The binder covers a surface of L-2,4-diaminobutyric acid acetyltransferase from Nitrospinota that takes in the face of one helix, a loop leading into another, and the strands and loops nearby. The starting design is a 69-residue minibinder with three helices and a short tail. All structures and binding effects here are computed, so any of them may be mistaken.

Target: MDFRKPVVQDGAALYQLAKRSGNLDVNSCYHYVLLCEKFSETCVVAVDKDEPVGFITGFRDPKRQDHLFIWQIAVSEHKRKQGIARSMLNHLLRRDYDPEFQFIETTISPSNAASEALFRSLASDLQCEITVQNYFDEKLFNESGHEEEPLFRIGPLNP

Starting design: NEEEEVNKLRDDAVEGIEEAIERVRQSKSLSEEQKRRIIARHRKSLERVKESDDMEELDAFAEQAALAR

Backbone model:
């Protein structure tokens, strides 16, 4: 199992991974292609014998250069139970960044206990504080059935 | 050792689910029906995770994560 930054050629595979998961709102294929090109430094692909089997998408917050926002994480259903999600997070966070990140953020809807558990486990591994605050109210998504998206923040990472 | 790692993974998962339940209870935007349904699902997950000594089962739970939509 290899972990690396994506390249633009990975975009379609990431799209298919998101689509096959069945549990995500899938972004366009163009979205994944663009992120693999523009934000490769803050994304991860897990590869098993040349097959992409997991990913993280994320970006450096353009308004707060010491904040890493983690957007989506996915692990192929047939490759679960192997700790791939934990390994992708570790790979992402071990990279050299300039400037360094002091905070890791994401949003997690109340119905998504697995994501909250994963993110809290990350904070525990880093021995860092985790906070939660109101952020994207359900009304921002109209009546699409999209839940609120509170902001989770881990940090400071290196006090 | 593997036992310490499993215990930590279980404890982290339990804490995450318990915090998610409390956040649902305190939500002002979810209907009572939505709260009941979500809490029931989380309690089922909690019972399963709480009694698990299986690293693969605990990793499988964590790997259902999707973070933001």
């Amino acid at each position: 199992m290899d972990f690396r930054k994506p390249v633009v050629q990975d975009g379609a595979a990431l799209y298919q991974l998101a689509k096959r998961s069945g549990n995500l709102d899938v972004n366009s294929c163009y979205h994944y292609v663009l992120l693999c090109e523009k934000f490769s430094e803050t994304c991860v692909v897990a590869v098993d014998k040349d097959e992409p089997v997991g990913f993280i998408t994320g970006f450096r917050d353009p308004k707060r250069q010491d904040h890493l926002f983690i957007w989506q994480i996915a692990v192929s259903e047939h490759k679960r139970k192997q700790g791939i999600a934990r390994s992708m997070l570790n790979h992402l966070l071990r990279r050299d960044y300039d400037p360094e990140f002091q905070f890791i953020e994401t949003t997690i809807s109340p119905s998504n206990a697995a994501s909250e558990a994963l993110f809290r486990s990350l904070a525990s591994d880093l021995q860092c504080e985790i906070t939660v605050q109101n952020y994207f109210d359900e009304k921002l998504f109209n009546e699409s059935g999209h839940e609120e998206e509170p902001l989770f923040r881990i940090g400071p990472l290196n006090p | 050792n593997e036992e310490e790692e499993v215990n930590k993974l279980r404890d982290d998962a339990v804490e995450g689910i318990e915090e998610a339940i409390e956040r649902v209870r305190q939500s002002k935007s979810l209907s009572e029906e939505q709260k009941r349904r979500i809490i029931a699902r989380h309690r089922k997950s909690l019972e399963r995770v709480k009694e698990s000594d299986d690293m693969e089962e605990l990793d499988a739970f964590a790997e259902q994560a999707a973070l933001a939509r």

Each design is built on and compared with the working design, the best so far. Changed residues belong to the binder, and the partners they touch belong to the target.

## Design 1: three regions

In E19M+D59N+A65N, E19 of helix 1 starts against R120, D59 of helix 3 pairs with R86, and the tail's A65 touches S115 and L118. Predicted affinity falls. M19 keeps its contact, but N59 loses the salt bridge and N65 trades packing for hydrogen bonds, perhaps a poor exchange beside a leucine.

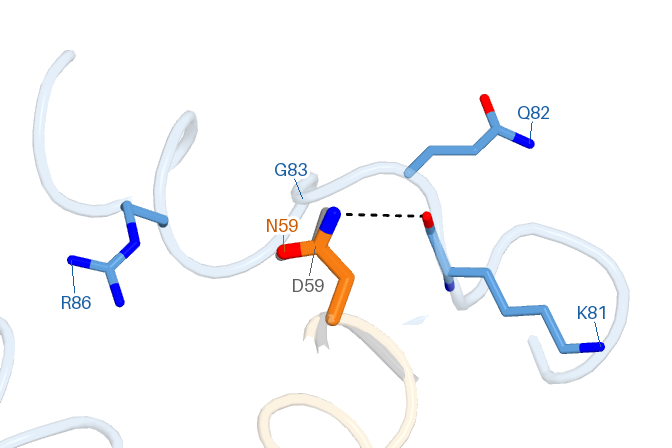
D59N near target K81, G83 and R86, with the old side chain gray, the new one orange and target residues blue. Throughout, dashed lines are the polar contacts of just the one model drawn; the text goes by what most predictions agree on, which may be fewer bonds.

## Design 2: helices 1 and 3

A20S+A62V+E63D alters A20, lying on A113; A62, grazing L118; and E63, which hydrogen-bonds to the backbone from R80 to A85. Predicted affinity rises, making this the working design. S20 bonds to E116, V62 packs against L118, and D63 adds a bond to Q82. The shorter acid may better fit this loop, where backbone amides can cradle a carboxylate.

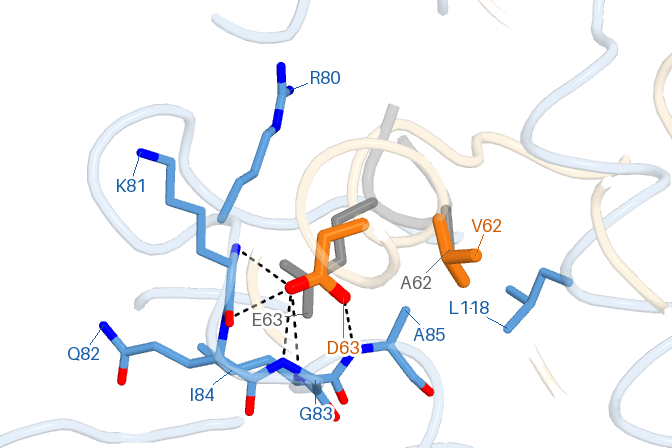
E63D and A62V with target R80 to A85 and L118.

## Design 3: positions 12, 16 and 63

D12T+G16H+D63M replaces D12, bonded to S124; G16, close to E116 and A117; and the loop-binding D63. Predicted affinity falls sharply, and no reliable complex emerges. Methionine cannot reproduce the carboxylate's bonds, and histidine may crowd the target helix.

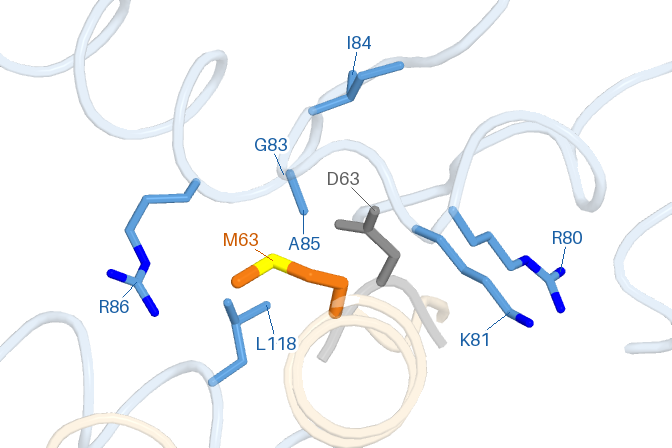
D63M at target R80, K81 and G83 to R86.

## Design 4: Q64 and R69

Q64 lies against R80 and the terminal R69 pairs with target D25 before Q64M+R69L. The result is a large fall in predicted affinity. Both replacements make only glancing contact, suggesting that hydrocarbon suits these polar surroundings poorly.

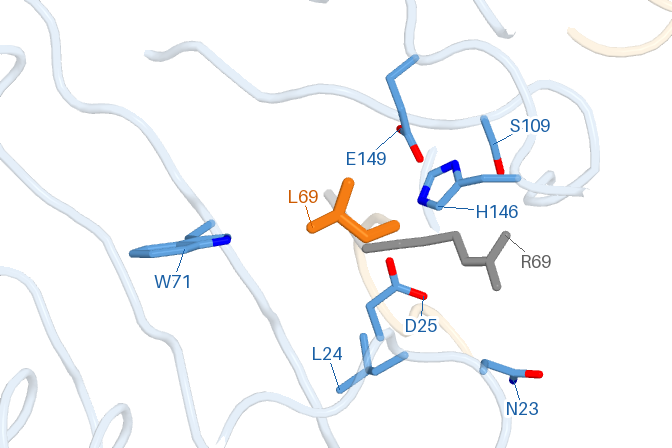
R69L near target D25, W71 and E149.

## Design 5: along helix 1

K8S+G16H changes K8, paired with D125, and G16, beside A117. Predicted affinity falls steeply, leaving the binder's placement uncertain. H16 is shared with design 3, making crowding a suspect, though it is never tested alone.

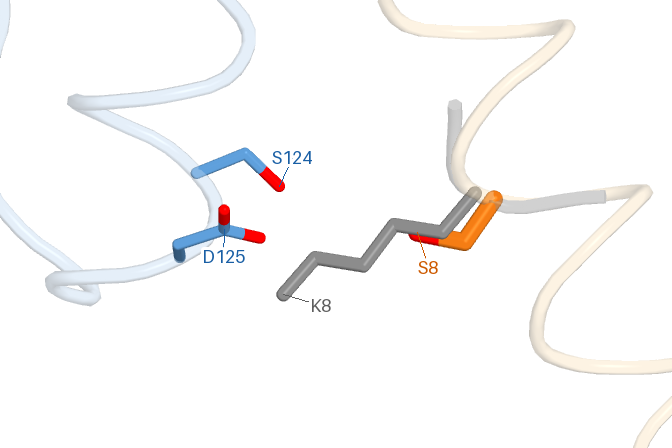
K8S, laid onto the earlier design's pose, near target S124 and D125.

## Design 6: an acid, a glycine and an alanine

E15Y+G16A+A60G affects E15, paired with R120; G16, scarcely touching the same helix; and A60, resting on K81. A rise in predicted affinity makes this the working design. Y15 packs on R120, A16 meets E116 and A117, and G60 mostly leaves K81. Alanine probably fills a small gap while steadying its own helix.

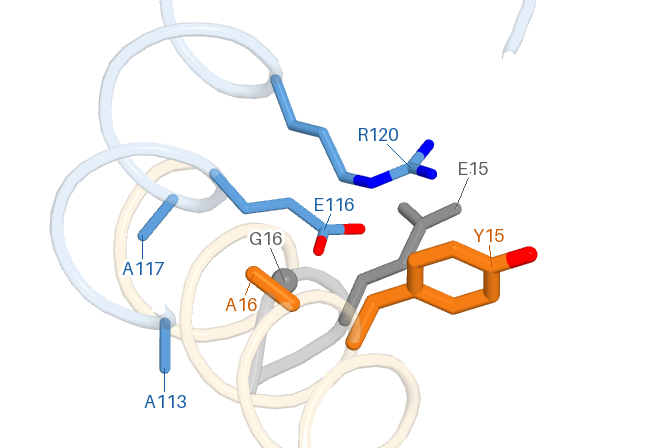
G16A and E15Y facing target E116, A117 and R120.

## Design 7: positions 15, 28 and 55

Y15F+K28P+M55T changes Y15, on R120, along with K28 and M55, which skim E138 and R86. Predicted affinity falls heavily. F15 keeps its contact and P28 packs on E138, while binder L67 leaves F119. The contacts offer no clear explanation.

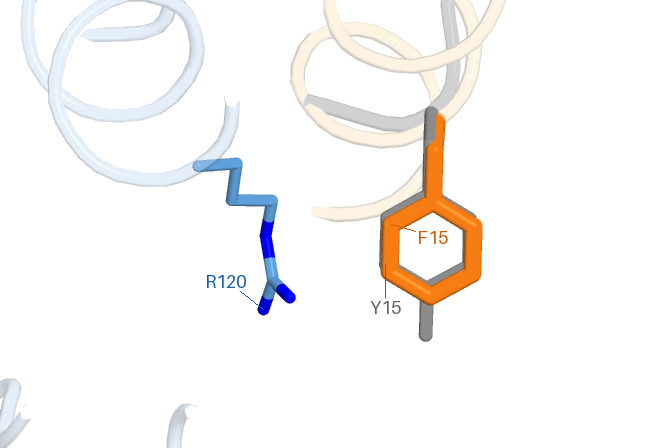
Y15F beside target R120.

## Design 8: two small residues

S20L+A68W enlarges S20, bonded to the P110 backbone, and A68, loosely near W71. Predicted affinity falls sharply, without a dependable binding arrangement. Leucine may lack room against A113, or the rigid tryptophan may obstruct the tail.

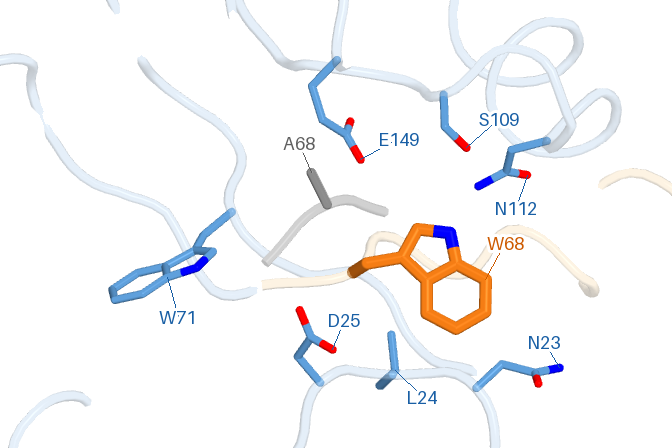
A68W near target N23, W71 and E149.

## Design 9: L30 and D63

L30 touches E147 and D63 holds the R80 loop before L30P+D63E. Predicted affinity falls. P30 largely withdraws and E63 lacks the Q82 bond, which agrees with a preference for aspartate without proving it.

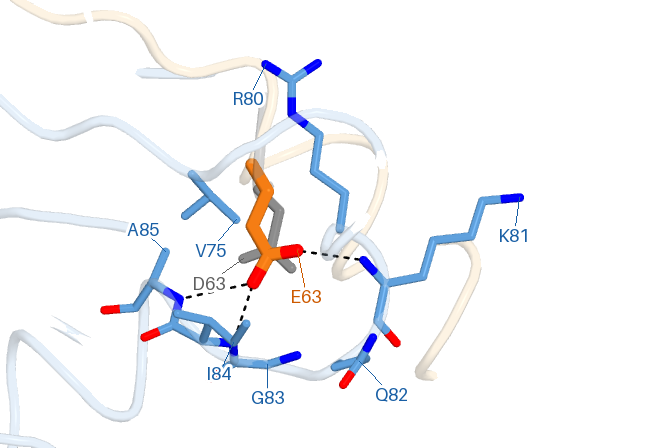
D63E with target V75 and R80 to A85.

## Design 10: three light contacts

A13N+R41D+Q64E changes residues that brush A117, S111 and R80, respectively. The fall in predicted affinity is large. N13 gains nothing, D41 loses contact and E64 leaves R80. Such faint contacts explain little, though extra negative charge may be unwelcome.

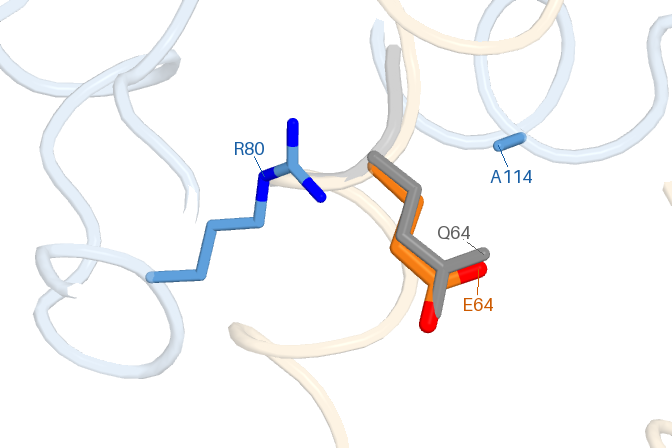
Q64E near target R80 and A114.

## Design 11: K8 and V24

K8L+V24F replaces K8, paired with D125, and V24, seated on P110 and S111. Predicted affinity falls far. L8 loses contact, while F24 reaches E147 and binder S29 and L30 lose their partners. The ring may displace that binder loop.

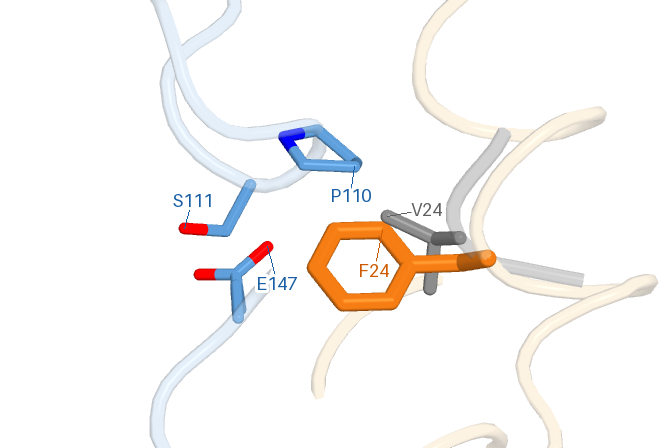
V24F with target P110, S111 and E147.

## Design 12: two alanines

A13I+A68R lengthens residues that hardly reach A117 and W71, respectively. Predicted affinity rises, and this becomes the working design. I13 packs on A117 and R68 on target N23. Isoleucine plausibly closes a nonpolar gap that asparagine left open, while flexible arginine may fit where tryptophan could not.

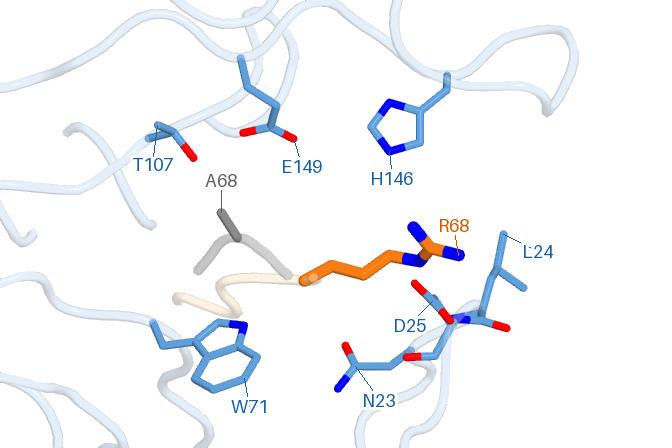
A68R near target N23, D25 and W71.

## Design 13: three basic residues

K8L+R23P+H42Y replaces K8 and R23, paired with D125 and E116, and helix 2's H42, bonded to the S111 backbone. Predicted affinity holds roughly steady, so the working design stays. Both salt bridges vanish, but Y42 bonds along the P110 to A113 backbone, possibly compensating. Tolerance of L8 here points toward F24 in design 11.

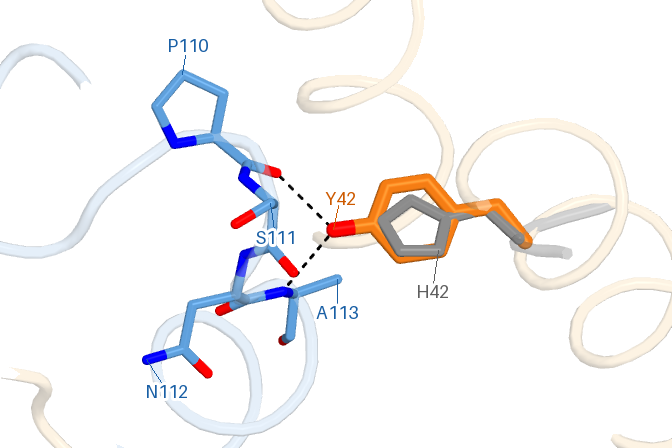
H42Y along target P110 to A113.

## Design 14: positions 9, 23 and 66

L9M+R23Q+A66L changes L9, on R86; R23, paired with E116; and A66, whose backbone bonds to N112 and S115. Predicted affinity barely moves, and nothing is carried forward. M9 retains R86, Q23 hydrogen-bonds to E116, and L66 adds packing on target S21 and A74. Preserved partners probably explain the tolerance.

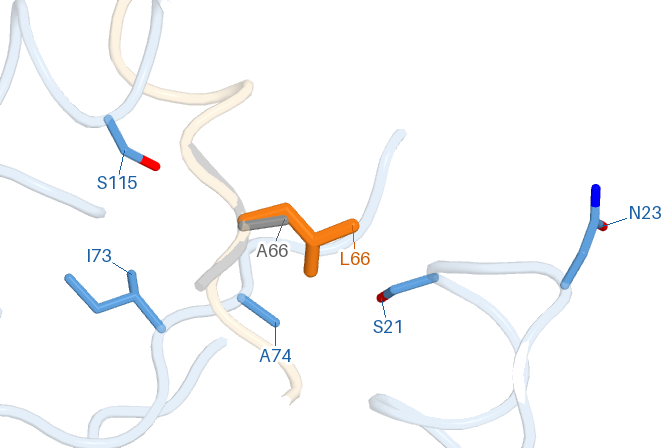
A66L near target S21, A74 and S115.

## Design 15: R23, D59 and G60

R23N+D59Y+G60K alters the partners of E116 and R86, plus a glycine near K81. Predicted affinity falls. Both salt bridges go, and K60 lies against the like-charged K81. Since other replacements of R23 are tolerated, helix 3 seems the likelier cause.

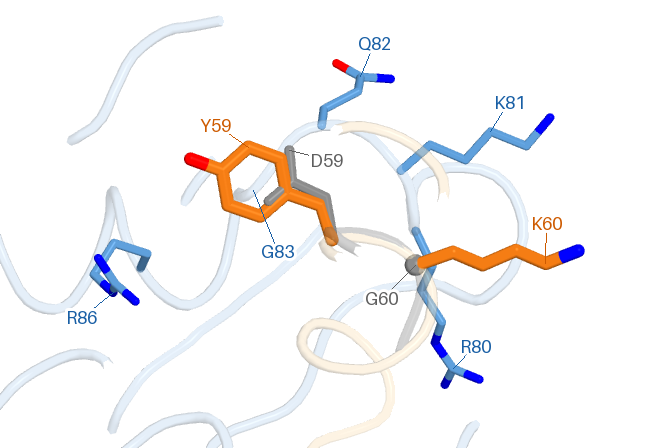
D59Y and G60K with target R80 to G83 and R86.

## Design 16: helix 1 and the terminus

In D12N+V24K+R69T, D12 initially bonds to S124, V24 rests on P110, and R69 now pairs with E149. A steep fall in predicted affinity follows. N12 loses its bond and T69 its salt bridge. K24 pairs with E147 but, like F24, may dislodge binder L30.

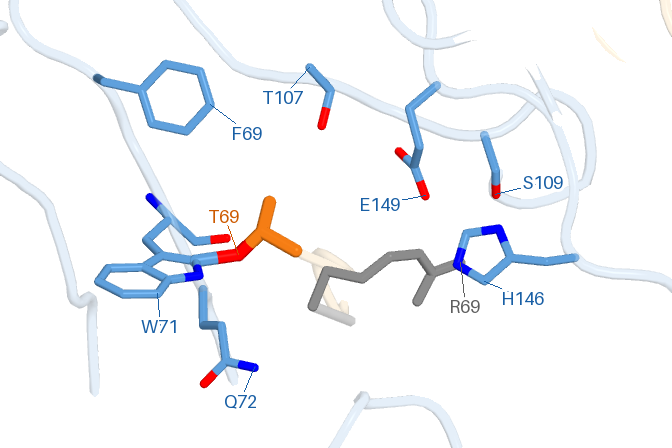
R69T near target W71, H146 and E149.

## Design 17: the tail's first residues

A65F+A66Y replaces A65, against S115 and L118, and A66, bonded to N112 and S115. Predicted affinity falls markedly. F65 barely makes contact, Y66 loses N112, and binder D63 loses its I84 bond. The rings probably keep the tail from seating.

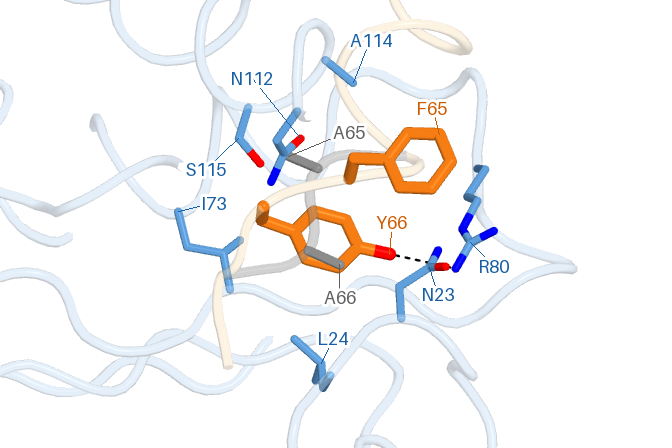
A65F and A66Y near target N112, A114 and S115.

## Design 18: positions 16, 29 and 66

A16Q+S29N+A66Y changes A16, on E116 and A117; S29, on E138; and A66, beside S115. Predicted affinity falls sharply, with no trustworthy pose. Crowding at 16 or 66 would fit the earlier results.

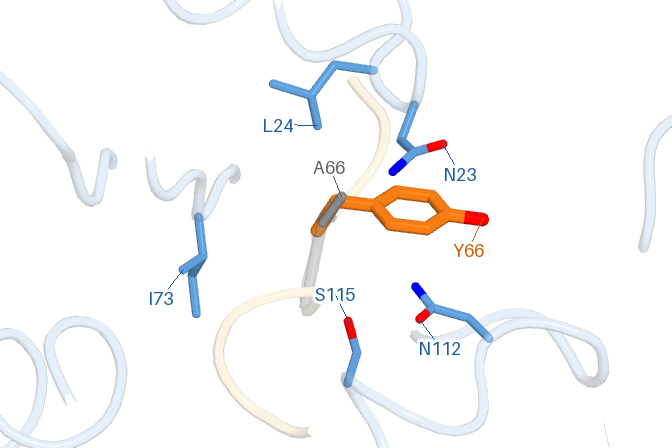
A66Y near target I73, N112 and S115.

## Design 19: S29 and H42

S29N+H42R replaces S29, touching E138, and H42, lying along S111 and A113. Predicted affinity falls substantially. Both keep their partners and N29 adds a bond to H146, although binder L30 leaves E147. The contacts hardly account for so large a loss.

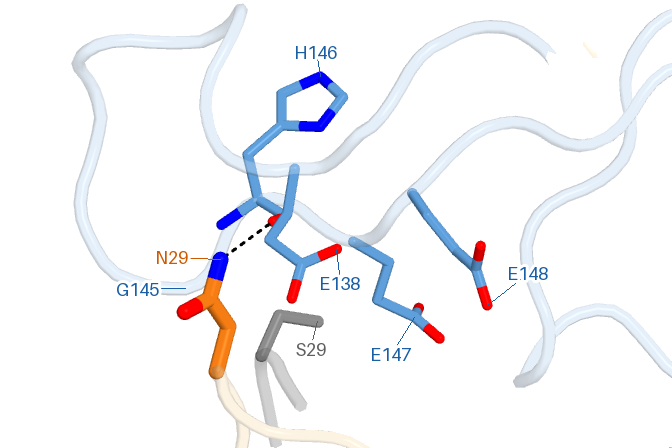
S29N near target E138, H146 and E147.

## The resulting binder

Design 12 is the best overall, with a confidently modelled interface and predicted affinity far above the start. It carries A13I+E15Y+G16A+A20S+A60G+A62V+E63D+A68R.

Final design: NEEEEVNKLRDDIVYAIEESIERVRQSKSLSEEQKRRIIARHRKSLERVKESDDMEELDGFVDQAALRR

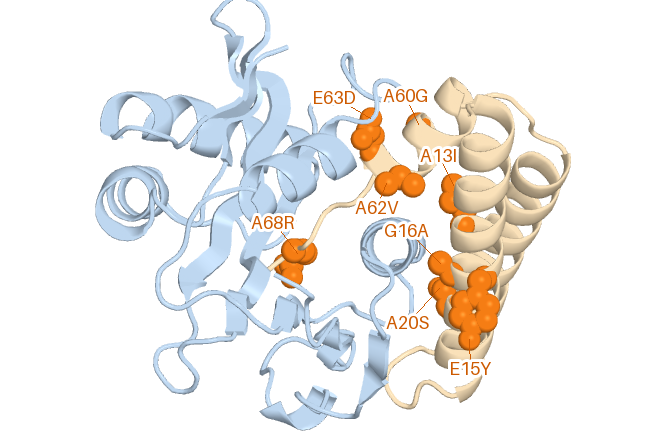
The whole final complex, with the target pale blue, the binder pale orange and side chains that differ from the start as orange spheres.

Changes always come in groups, so individual preferences remain inferences. The predictions favor acids on binder helix 3: aspartate at 63 for the target's R80 to A85 backbone, and at 59 for target R86. Against the target helix from A113 to S124, they favor close packing from binder I13, Y15 and V62, small side chains at 16 and 20, and D12 as a hydrogen-bond partner. A compact V24 suits target P110 and leaves binder L30 against E147. The tail does best with alanine at 65, alanine or leucine at 66, and arginine at 68 and 69.

Binder positions 8, 9 and 23 appear more forgiving, and 42 accepts tyrosine. The predictions argue against bulk at 16, 20 and 24, aromatic rings at 65, 66 and 68, and removing the charge at 59, 63 or 69.